The starting design was a nanobody modelled against a mostly helical patch of the probable GTP-binding protein EngB from Synergistaceae.

Target sequence: MLWRAQLIACAYRYDQVPPHHLPEVVMVGRSNVGKSSLINAMIGQRLAKVSKTPGKTRSVNFFEVQGDPPFVLVDLPGYGFAARSGGELELWRRLIERYFRSSRVSLVLQLVDFRHGFLKNDRQMEEYLAGLQIPVGVVFTKLDKVSGSRRKSALDAYVKEGFRCSIGPFLVSSETKEGLGDLKSGLSLWLKEGSVPREGL

Starting nanobody: QVQLQESGGGLVQAGGSLRLSCAASGITFGDSVIAWYRQTPGKQRERIAIIFLNDKINYVDSVKGRFTISRDDAKNTMYLQMNSLIPEDTAVYYCNLDERRLFDINKFWGRGTQVTVSS

Predicted complex (target, then binder):
Amino acid sequence: MLWRAQLIACAYRYDQVPPHHLPEVVMVGRSNVGKSSLINAMIGQRLAKVSKTPGKTRSVNFFEVQGDPPFVLVDLPGYGFAARSGGELELWRRLIERYFRSSRVSLVLQLVDFRHGFLKNDRQMEEYLAGLQIPVGVVFTKLDKVSGSRRKSALDAYVKEGFRCSIGPFLVSSETKEGLGDLKSGLSLWLKEGSVPREGL
Amino acid sequence: QVQLQESGGGLVQAGGSLRLSCAASGITFGDSVIAWYRQTPGKQRERIAIIFLNDKINYVDSVKGRFTISRDDAKNTMYLQMNSLIPEDTAVYYCNLDERRLFDINKFWGRGTQVTVSS
């Protein structure tokens, strides 16, 4: 499955969020979870890092993806990044909150580092999205950093702790490309079936 | 300072109805998930009805079709209409409000109101 994409907007304010008629799939995660690398691996291009202009406030980036079916991939700034003034953090929070309340979102892909599982910020994001009833696919990243012999026991422990998950979970490595095929196929199936949530995560 | 106050509880015969109200002050419902919980002695509080931020409503199976949660944002009040009551519905009923800010979720509880359903 070969996907091509193009950047169609960078939004720093809600009035810059682009109009379109495609479903939106949003990627969230901690700043160092490997989100930009996963985006680039999924699309076979180096587009995600173009949005990181020096000296600029971080933006919400919109990529039109030629998937099957087509969709818009929405790249949110990582949460838990370096301290900002209270005013800067509040402006960022308001943008993201207004975006999520806009009813545009078909699915959130919540990226979680497989080495650590859900940390405090991940649980806070999970709880926020549950309050909006937005469907979530969990993507465990950096699979290559966990030995093959430990992967099942780690996954079983995370599943026992529980997490909200409408599709997946997916285990991926952008470095080795392991798991990307399953992630892309799961996403295509979700988009074709009109976003029917899977019960009982 | 946020305050939630339940009213409308009391004693009712099986098959009867009650309407619980929960008035809020110090907060608006617009950014909040609202819910009703109940608790019998010696048991944990159980969420029985919820309105999410997208206005989707869920009920636990034991009250589906009998109970209705609603809200009136102009009055800053949430409601629980309870019909076809059975003795197993006897509990203290609590309203709950979760103010949902990204990375800043605050949960508020009312003091509770007793509902007693006689057989």

All structures and outcomes here came from computed predictions, not from measurements. Residues are numbered sequentially along each chain, without an antibody numbering scheme.

The nanobody's CDR3 lay across the helices, with Leu102 and Phe103 against target Trp92, Met125 and their neighbours. Binder Arg101 paired with target Glu90 and Glu97, while the target's own Arg101 paired with Asp31 of CDR1. CDR2 met a helix end, from target Gly131 to Gln133.

## Step 1: Leu102 to Val

Binder Leu102, which nestled among target Trp92, Ile96, Glu97, Met125 and Tyr128, was shortened to Val. Predicted affinity decreased, and Leu stayed. The mutant could not be placed reliably, but Val may have been too short to fill this largely hydrophobic site.

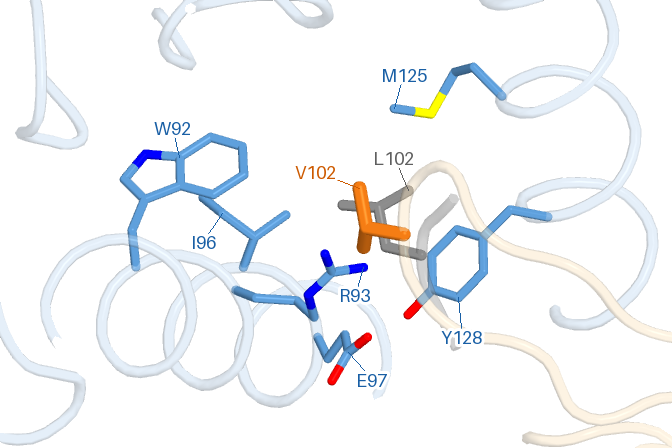
Leu102 to Val, with the old side chain gray, the new one orange and target residues, including Trp92, Ile96 and Tyr128, blue. These views use one predicted model apiece and draw its polar contacts as dashes; the discussion ignores those that don't recur across predictions.

## Step 2: Leu53 to Ser

Ser replaced binder Leu53, which rested on target Gly131 and Leu132 and shared a backbone hydrogen bond with Gly131. The result was a poorer predicted binder and was dropped. Its pose was uncertain, though a small polar residue would plausibly lose the nonpolar packing.

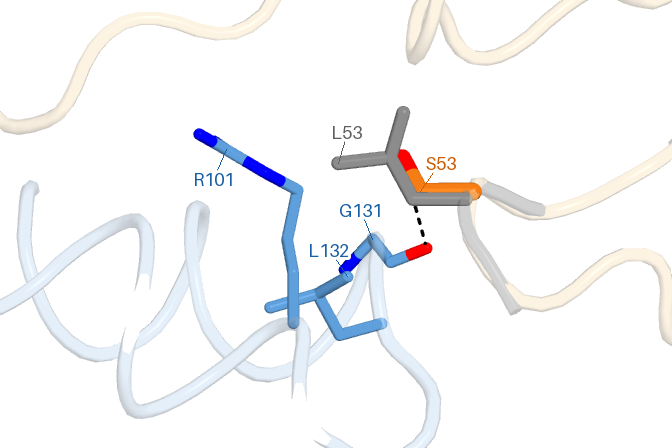
Leu53 to Ser beside target Arg101, Gly131 and Leu132.

## Step 3: Lys107 to Asn

Binder Lys107, a salt-bridge partner of target Glu127, became Asn. Predicted binding was weaker, so Lys remained. No dependable structure emerged, but loss of the charge pair was a likely cause.

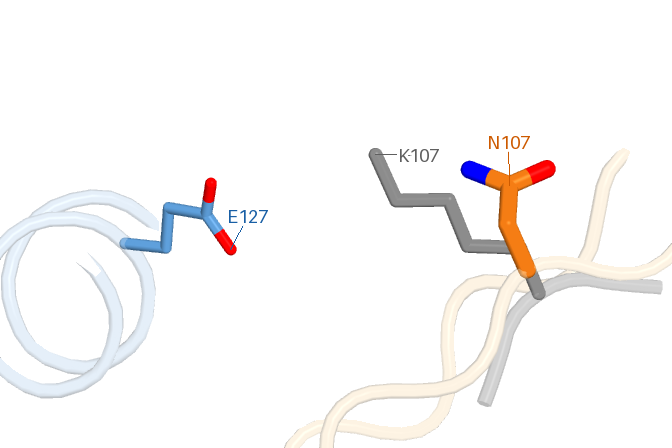
Lys107 to Asn with target Glu127.

## Step 4: Asn54 to Tyr

Binder Asn54 touched target Leu132 and Gln133 and hydrogen-bonded to the Leu132 backbone. Its mutation to Tyr was predicted to be very harmful and was discarded. The binding geometry was unresolved; the bulky ring may have both broken that bond and fitted badly.

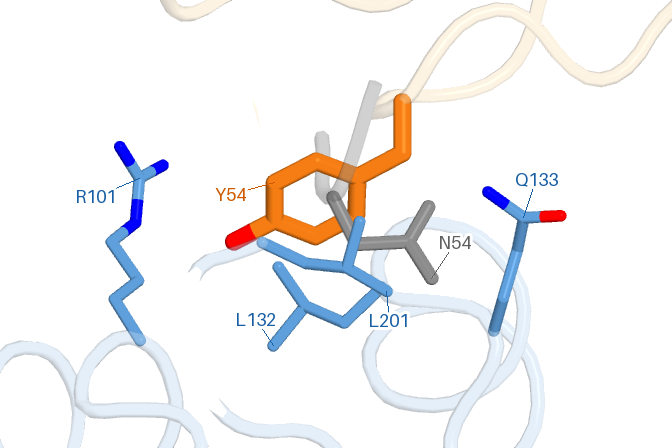
Asn54 to Tyr near target Arg101, Leu132 and Gln133.

## Step 5: Asn106 to Lys

Binder Asn106, a CDR3 residue with no lasting target contact, became Lys. Predicted affinity increased, and the mutant became the working design. Lys made no stable contact either, and binder Gly30 lost its backbone hydrogen bond to target Arg101. The contacts did not explain the gain.

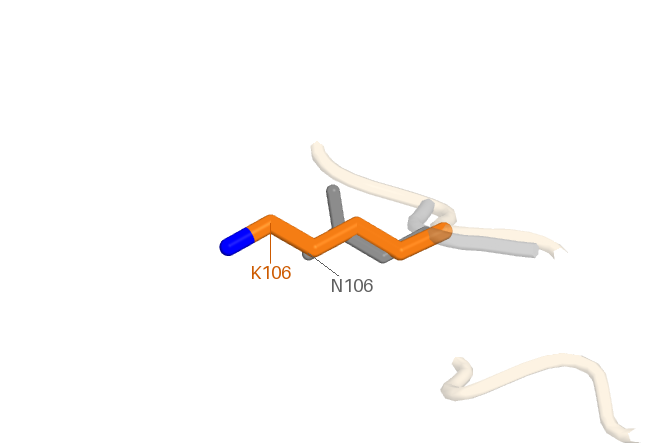
Asn106 to Lys, with no target residue near enough to draw.

## Step 6: Phe52 to Tyr

Binder Phe52, lying against target Gly131 and Gln133, gained a hydroxyl by mutation to Tyr. Predicted binding was essentially unchanged, and the working design kept Phe. Tyr touched the same residues, suggesting that the shared ring did the packing.

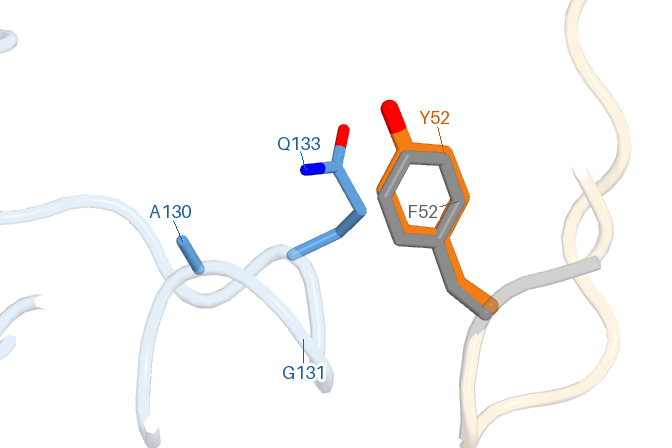
Phe52 to Tyr beside target Ala130, Gly131 and Gln133.

## Step 7: Phe103 to Tyr

Binder Phe103 contacted target Tyr79, Trp92, Asn121, Gln124 and Met125. Changing it to Tyr lowered predicted affinity, and Phe was retained. The new ring lost Asn121 and Gln124, although binder Gly30 regained its hydrogen bond and binder Arg100 picked up contact with target Gly131. The hydroxyl probably suited this partly hydrophobic site poorly.

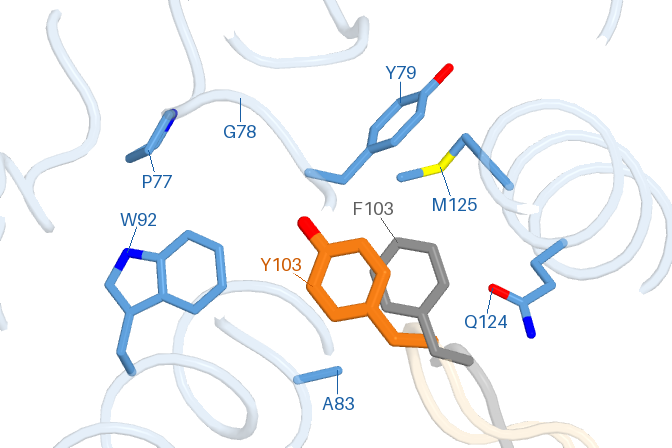
Phe103 to Tyr among target residues including Tyr79, Trp92 and Met125.

## Step 8: Asn54 to Glu

Glu replaced binder Asn54, then bonded to the target Leu132 backbone and touching Gln133. The mutation was predicted to be harmful and was not kept. Glu instead formed a salt bridge with target Arg101, which apparently did not compensate. Unlike Asn, its charged side chain cannot donate a hydrogen bond to a backbone carbonyl.

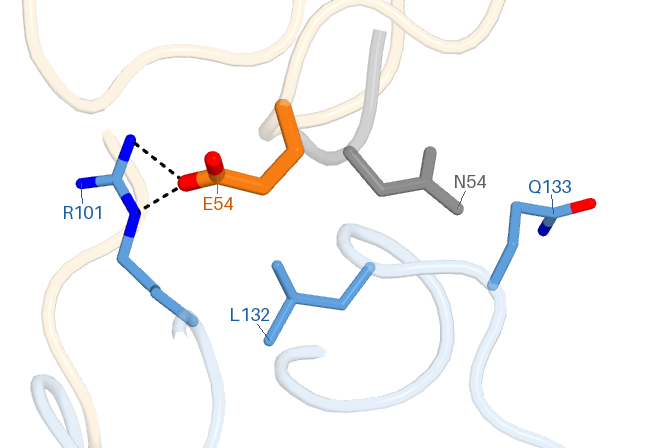
Asn54 to Glu with target Arg101, Leu132 and Gln133.

## Step 9: Three CDR2 mutations

This step combined binder Phe52 to Tyr, Lys56 to Thr and Asn58 to Lys. Phe52 lay on target Gly131 and Gln133, while the other two only grazed Gln133. Predicted binding was stronger, and all three entered the working design.

Tyr52 preserved the ring's contacts, Thr56 had no persistent partner, and Lys58 hydrogen-bonded to target Gln133. That bond may have helped, especially as Tyr52 alone had been neutral, but no variant isolated its contribution.

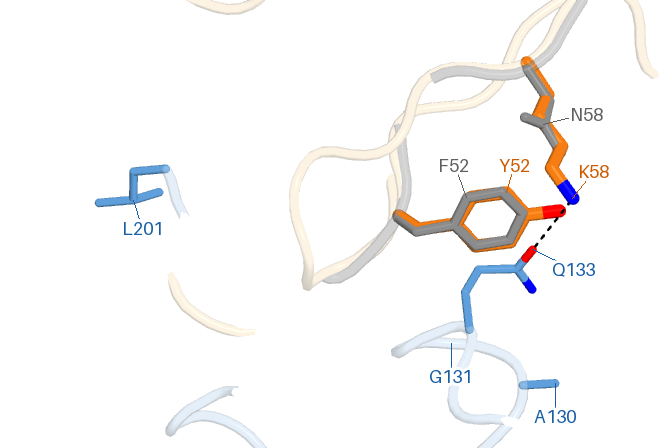
Phe52 to Tyr and Asn58 to Lys near target Gly131 and Gln133.

## Step 10: Phe103 to Tyr

Binder Phe103, now touching target Tyr79, Trp92, Asn121 and Gln124, became Tyr in the updated working design. This gave a poorer predicted binder, which was set aside. Tyr reached target Met125 but again lost Asn121 and Gln124, consistent with the hydroxyl shifting the ring.

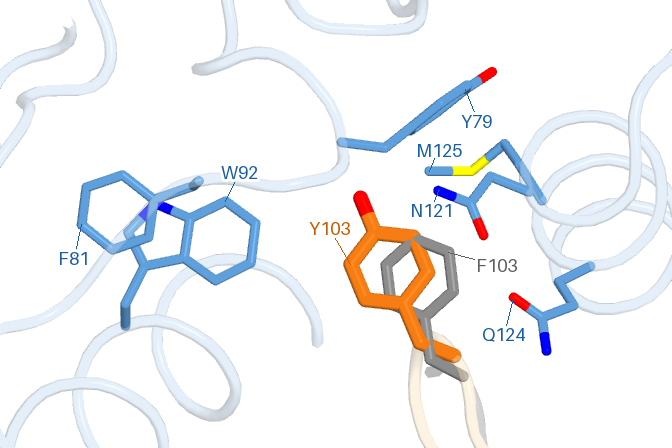
Phe103 to Tyr with target residues including Tyr79, Trp92, Asn121 and Gln124.

## Step 11: Arg100 to Lys

Binder Arg100, which leaned on target Tyr128 and hydrogen-bonded to the Glu127 backbone, became Lys. The swap was predicted to be harmless, but it was not adopted. Lys traded those contacts for a salt bridge with Glu127, apparently an even exchange.

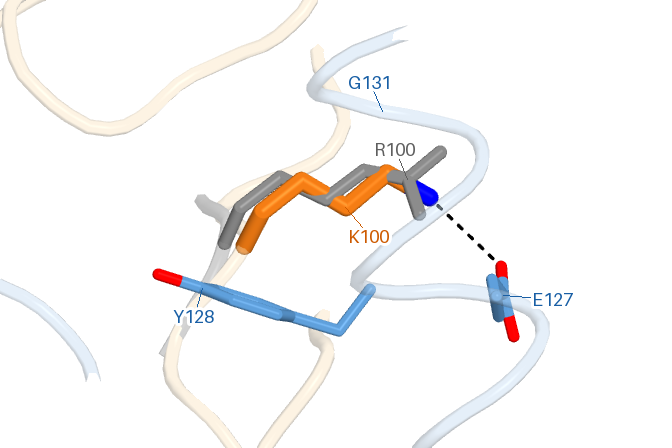
Arg100 to Lys beside target Glu127, Tyr128 and Gly131.

## Step 12: A mutation in each CDR

Binder Asp31 to Arg, Leu53 to Thr and Leu102 to Phe came together. Asp31 had paired with target Arg101, Leu53 had covered target Gly131 and Leu132, and Leu102 had occupied the site around target Trp92 and Tyr128. Predicted affinity fell sharply, and none was kept. No trustworthy pose was obtained. Charge repulsion, reduced packing and crowding were respective possibilities that could not be separated.

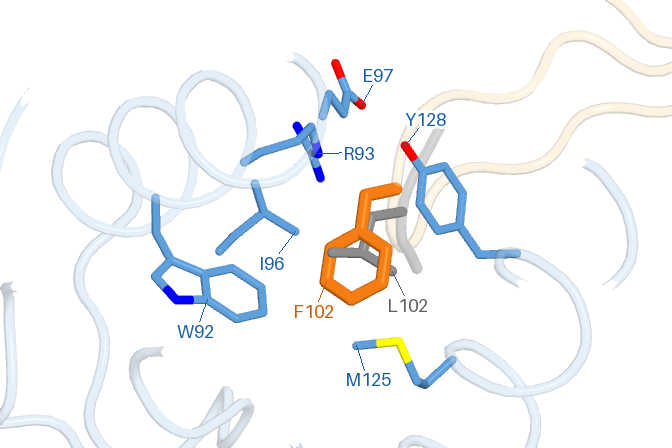
Leu102 to Phe among target residues including Trp92, Ile96 and Tyr128.

## Step 13: Arg100 to Met

Met replaced binder Arg100, still in contact with target Tyr128 and the Glu127 backbone. The mutant was a better predicted binder and became the working design. Met lay against Tyr128, its backbone hydrogen-bonded to target Arg101, and binder Phe103 regained target Met125. Since Lys had made little difference, an uncharged, flexible side chain may have suited this aromatic surface better than either cation.

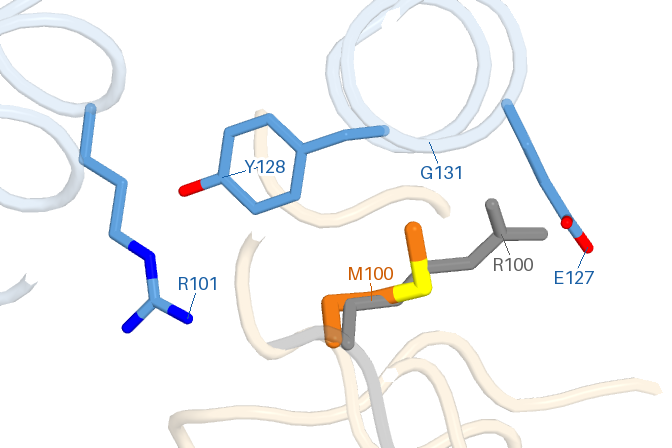
Arg100 to Met with target Arg101, Glu127, Tyr128 and Gly131.

## Step 14: Phe103 to Ile

Binder Phe103, spanning target Tyr79, Trp92, Asn121, Gln124 and Met125, became Ile. Predicted binding weakened, so Phe stayed. Ile retained only Trp92 and Gln124, adding a backbone hydrogen bond to the latter, while binder Met100 lost its bond to target Arg101. Branching close to the backbone probably limited its reach.

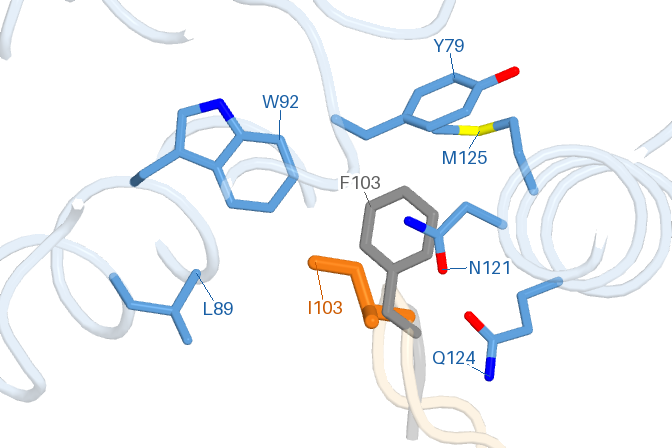
Phe103 to Ile near target Tyr79, Trp92, Gln124 and Met125.

## Step 15: Phe103 to Thr

Binder Phe103, with those same contacts, was next mutated to Thr. Predicted affinity decreased greatly, and the mutation was rejected. Thr touched target Arg93 and bonded through its backbone to Gln124, but the ring's packing was gone. It was likely both too small and too polar.

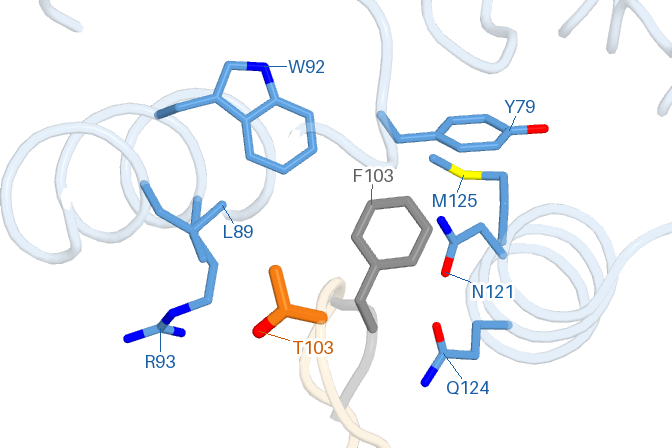
Phe103 to Thr near target Tyr79, Trp92, Arg93 and Gln124.

## Step 16: Mutations in CDR2 and CDR3

This step joined binder Lys58 to Glu, Leu102 to Ile and Phe103 to Leu. Lys58 had hydrogen-bonded to target Gln133, and the other two had packed around target Trp92 and Met125. Predicted affinity stayed about level, and the working design was left as it was.

Glu58 only brushed target Gln133. Ile102 kept its predecessor's contacts and added packing against target Arg93 and Phe100, while Leu103 held target Tyr79, Trp92 and Asn121. The backbones of binder Asp104 and Ile105 gained hydrogen bonds to target Gln124, and binder Met100 lost its bond to target Arg101. Gains and losses may have cancelled.

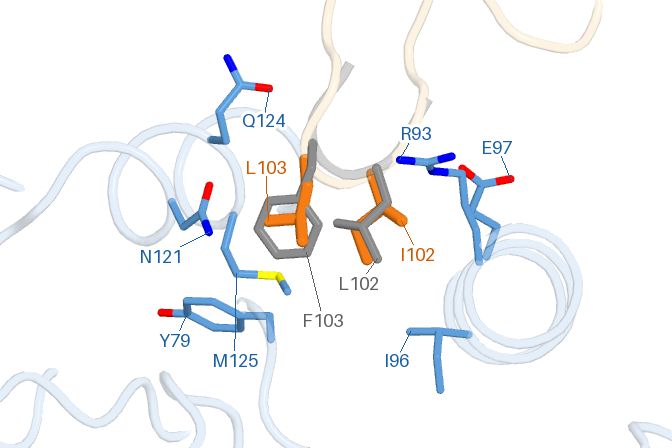
Leu102 to Ile and Phe103 to Leu among target residues including Tyr79, Arg93, Ile96 and Gln124.

## The resulting design and the target's preferences

The best design came from step 13. It carried Phe52 to Tyr, Lys56 to Thr, Asn58 to Lys, Arg100 to Met and Asn106 to Lys. Its predicted binding was far stronger than the starting design's, and its interface was modelled with confidence.

Final nanobody: QVQLQESGGGLVQAGGSLRLSCAASGITFGDSVIAWYRQTPGKQRERIAIIYLNDTIKYVDSVKGRFTISRDDAKNTMYLQMNSLIPEDTAVYYCNLDEMRLFDIKKFWGRGTQVTVSS

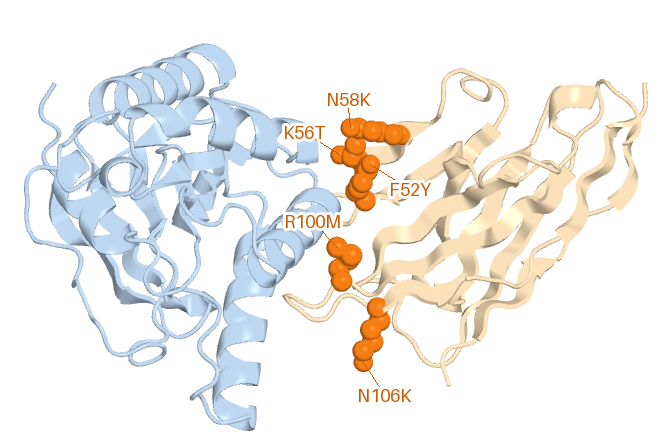
The whole final complex, with the target pale blue, the binder pale orange and the mutated side chains as orange spheres.

The predictions favored sizeable hydrophobic side chains at binder positions 102 and 103, facing target Trp92 and Met125. Leu and Phe served there, and Ile and Leu were tolerated within one combination. They also favored Met100 against target Tyr128, Lys107 opposite target Glu127, and nonpolar Leu53 with hydrogen-bonding Asn54 at the helix end. Either Phe or Tyr suited position 52. Binder Lys106 helped for unclear reasons, and Lys58 was supported only as part of a group. Binder Asp31 and Arg101 kept their salt bridges but were never tested individually.

The predictions disfavored Val at binder position 102; Tyr, Ile and especially Thr at 103; Ser at 53; Glu and especially Tyr at 54; and uncharged Asn at 107.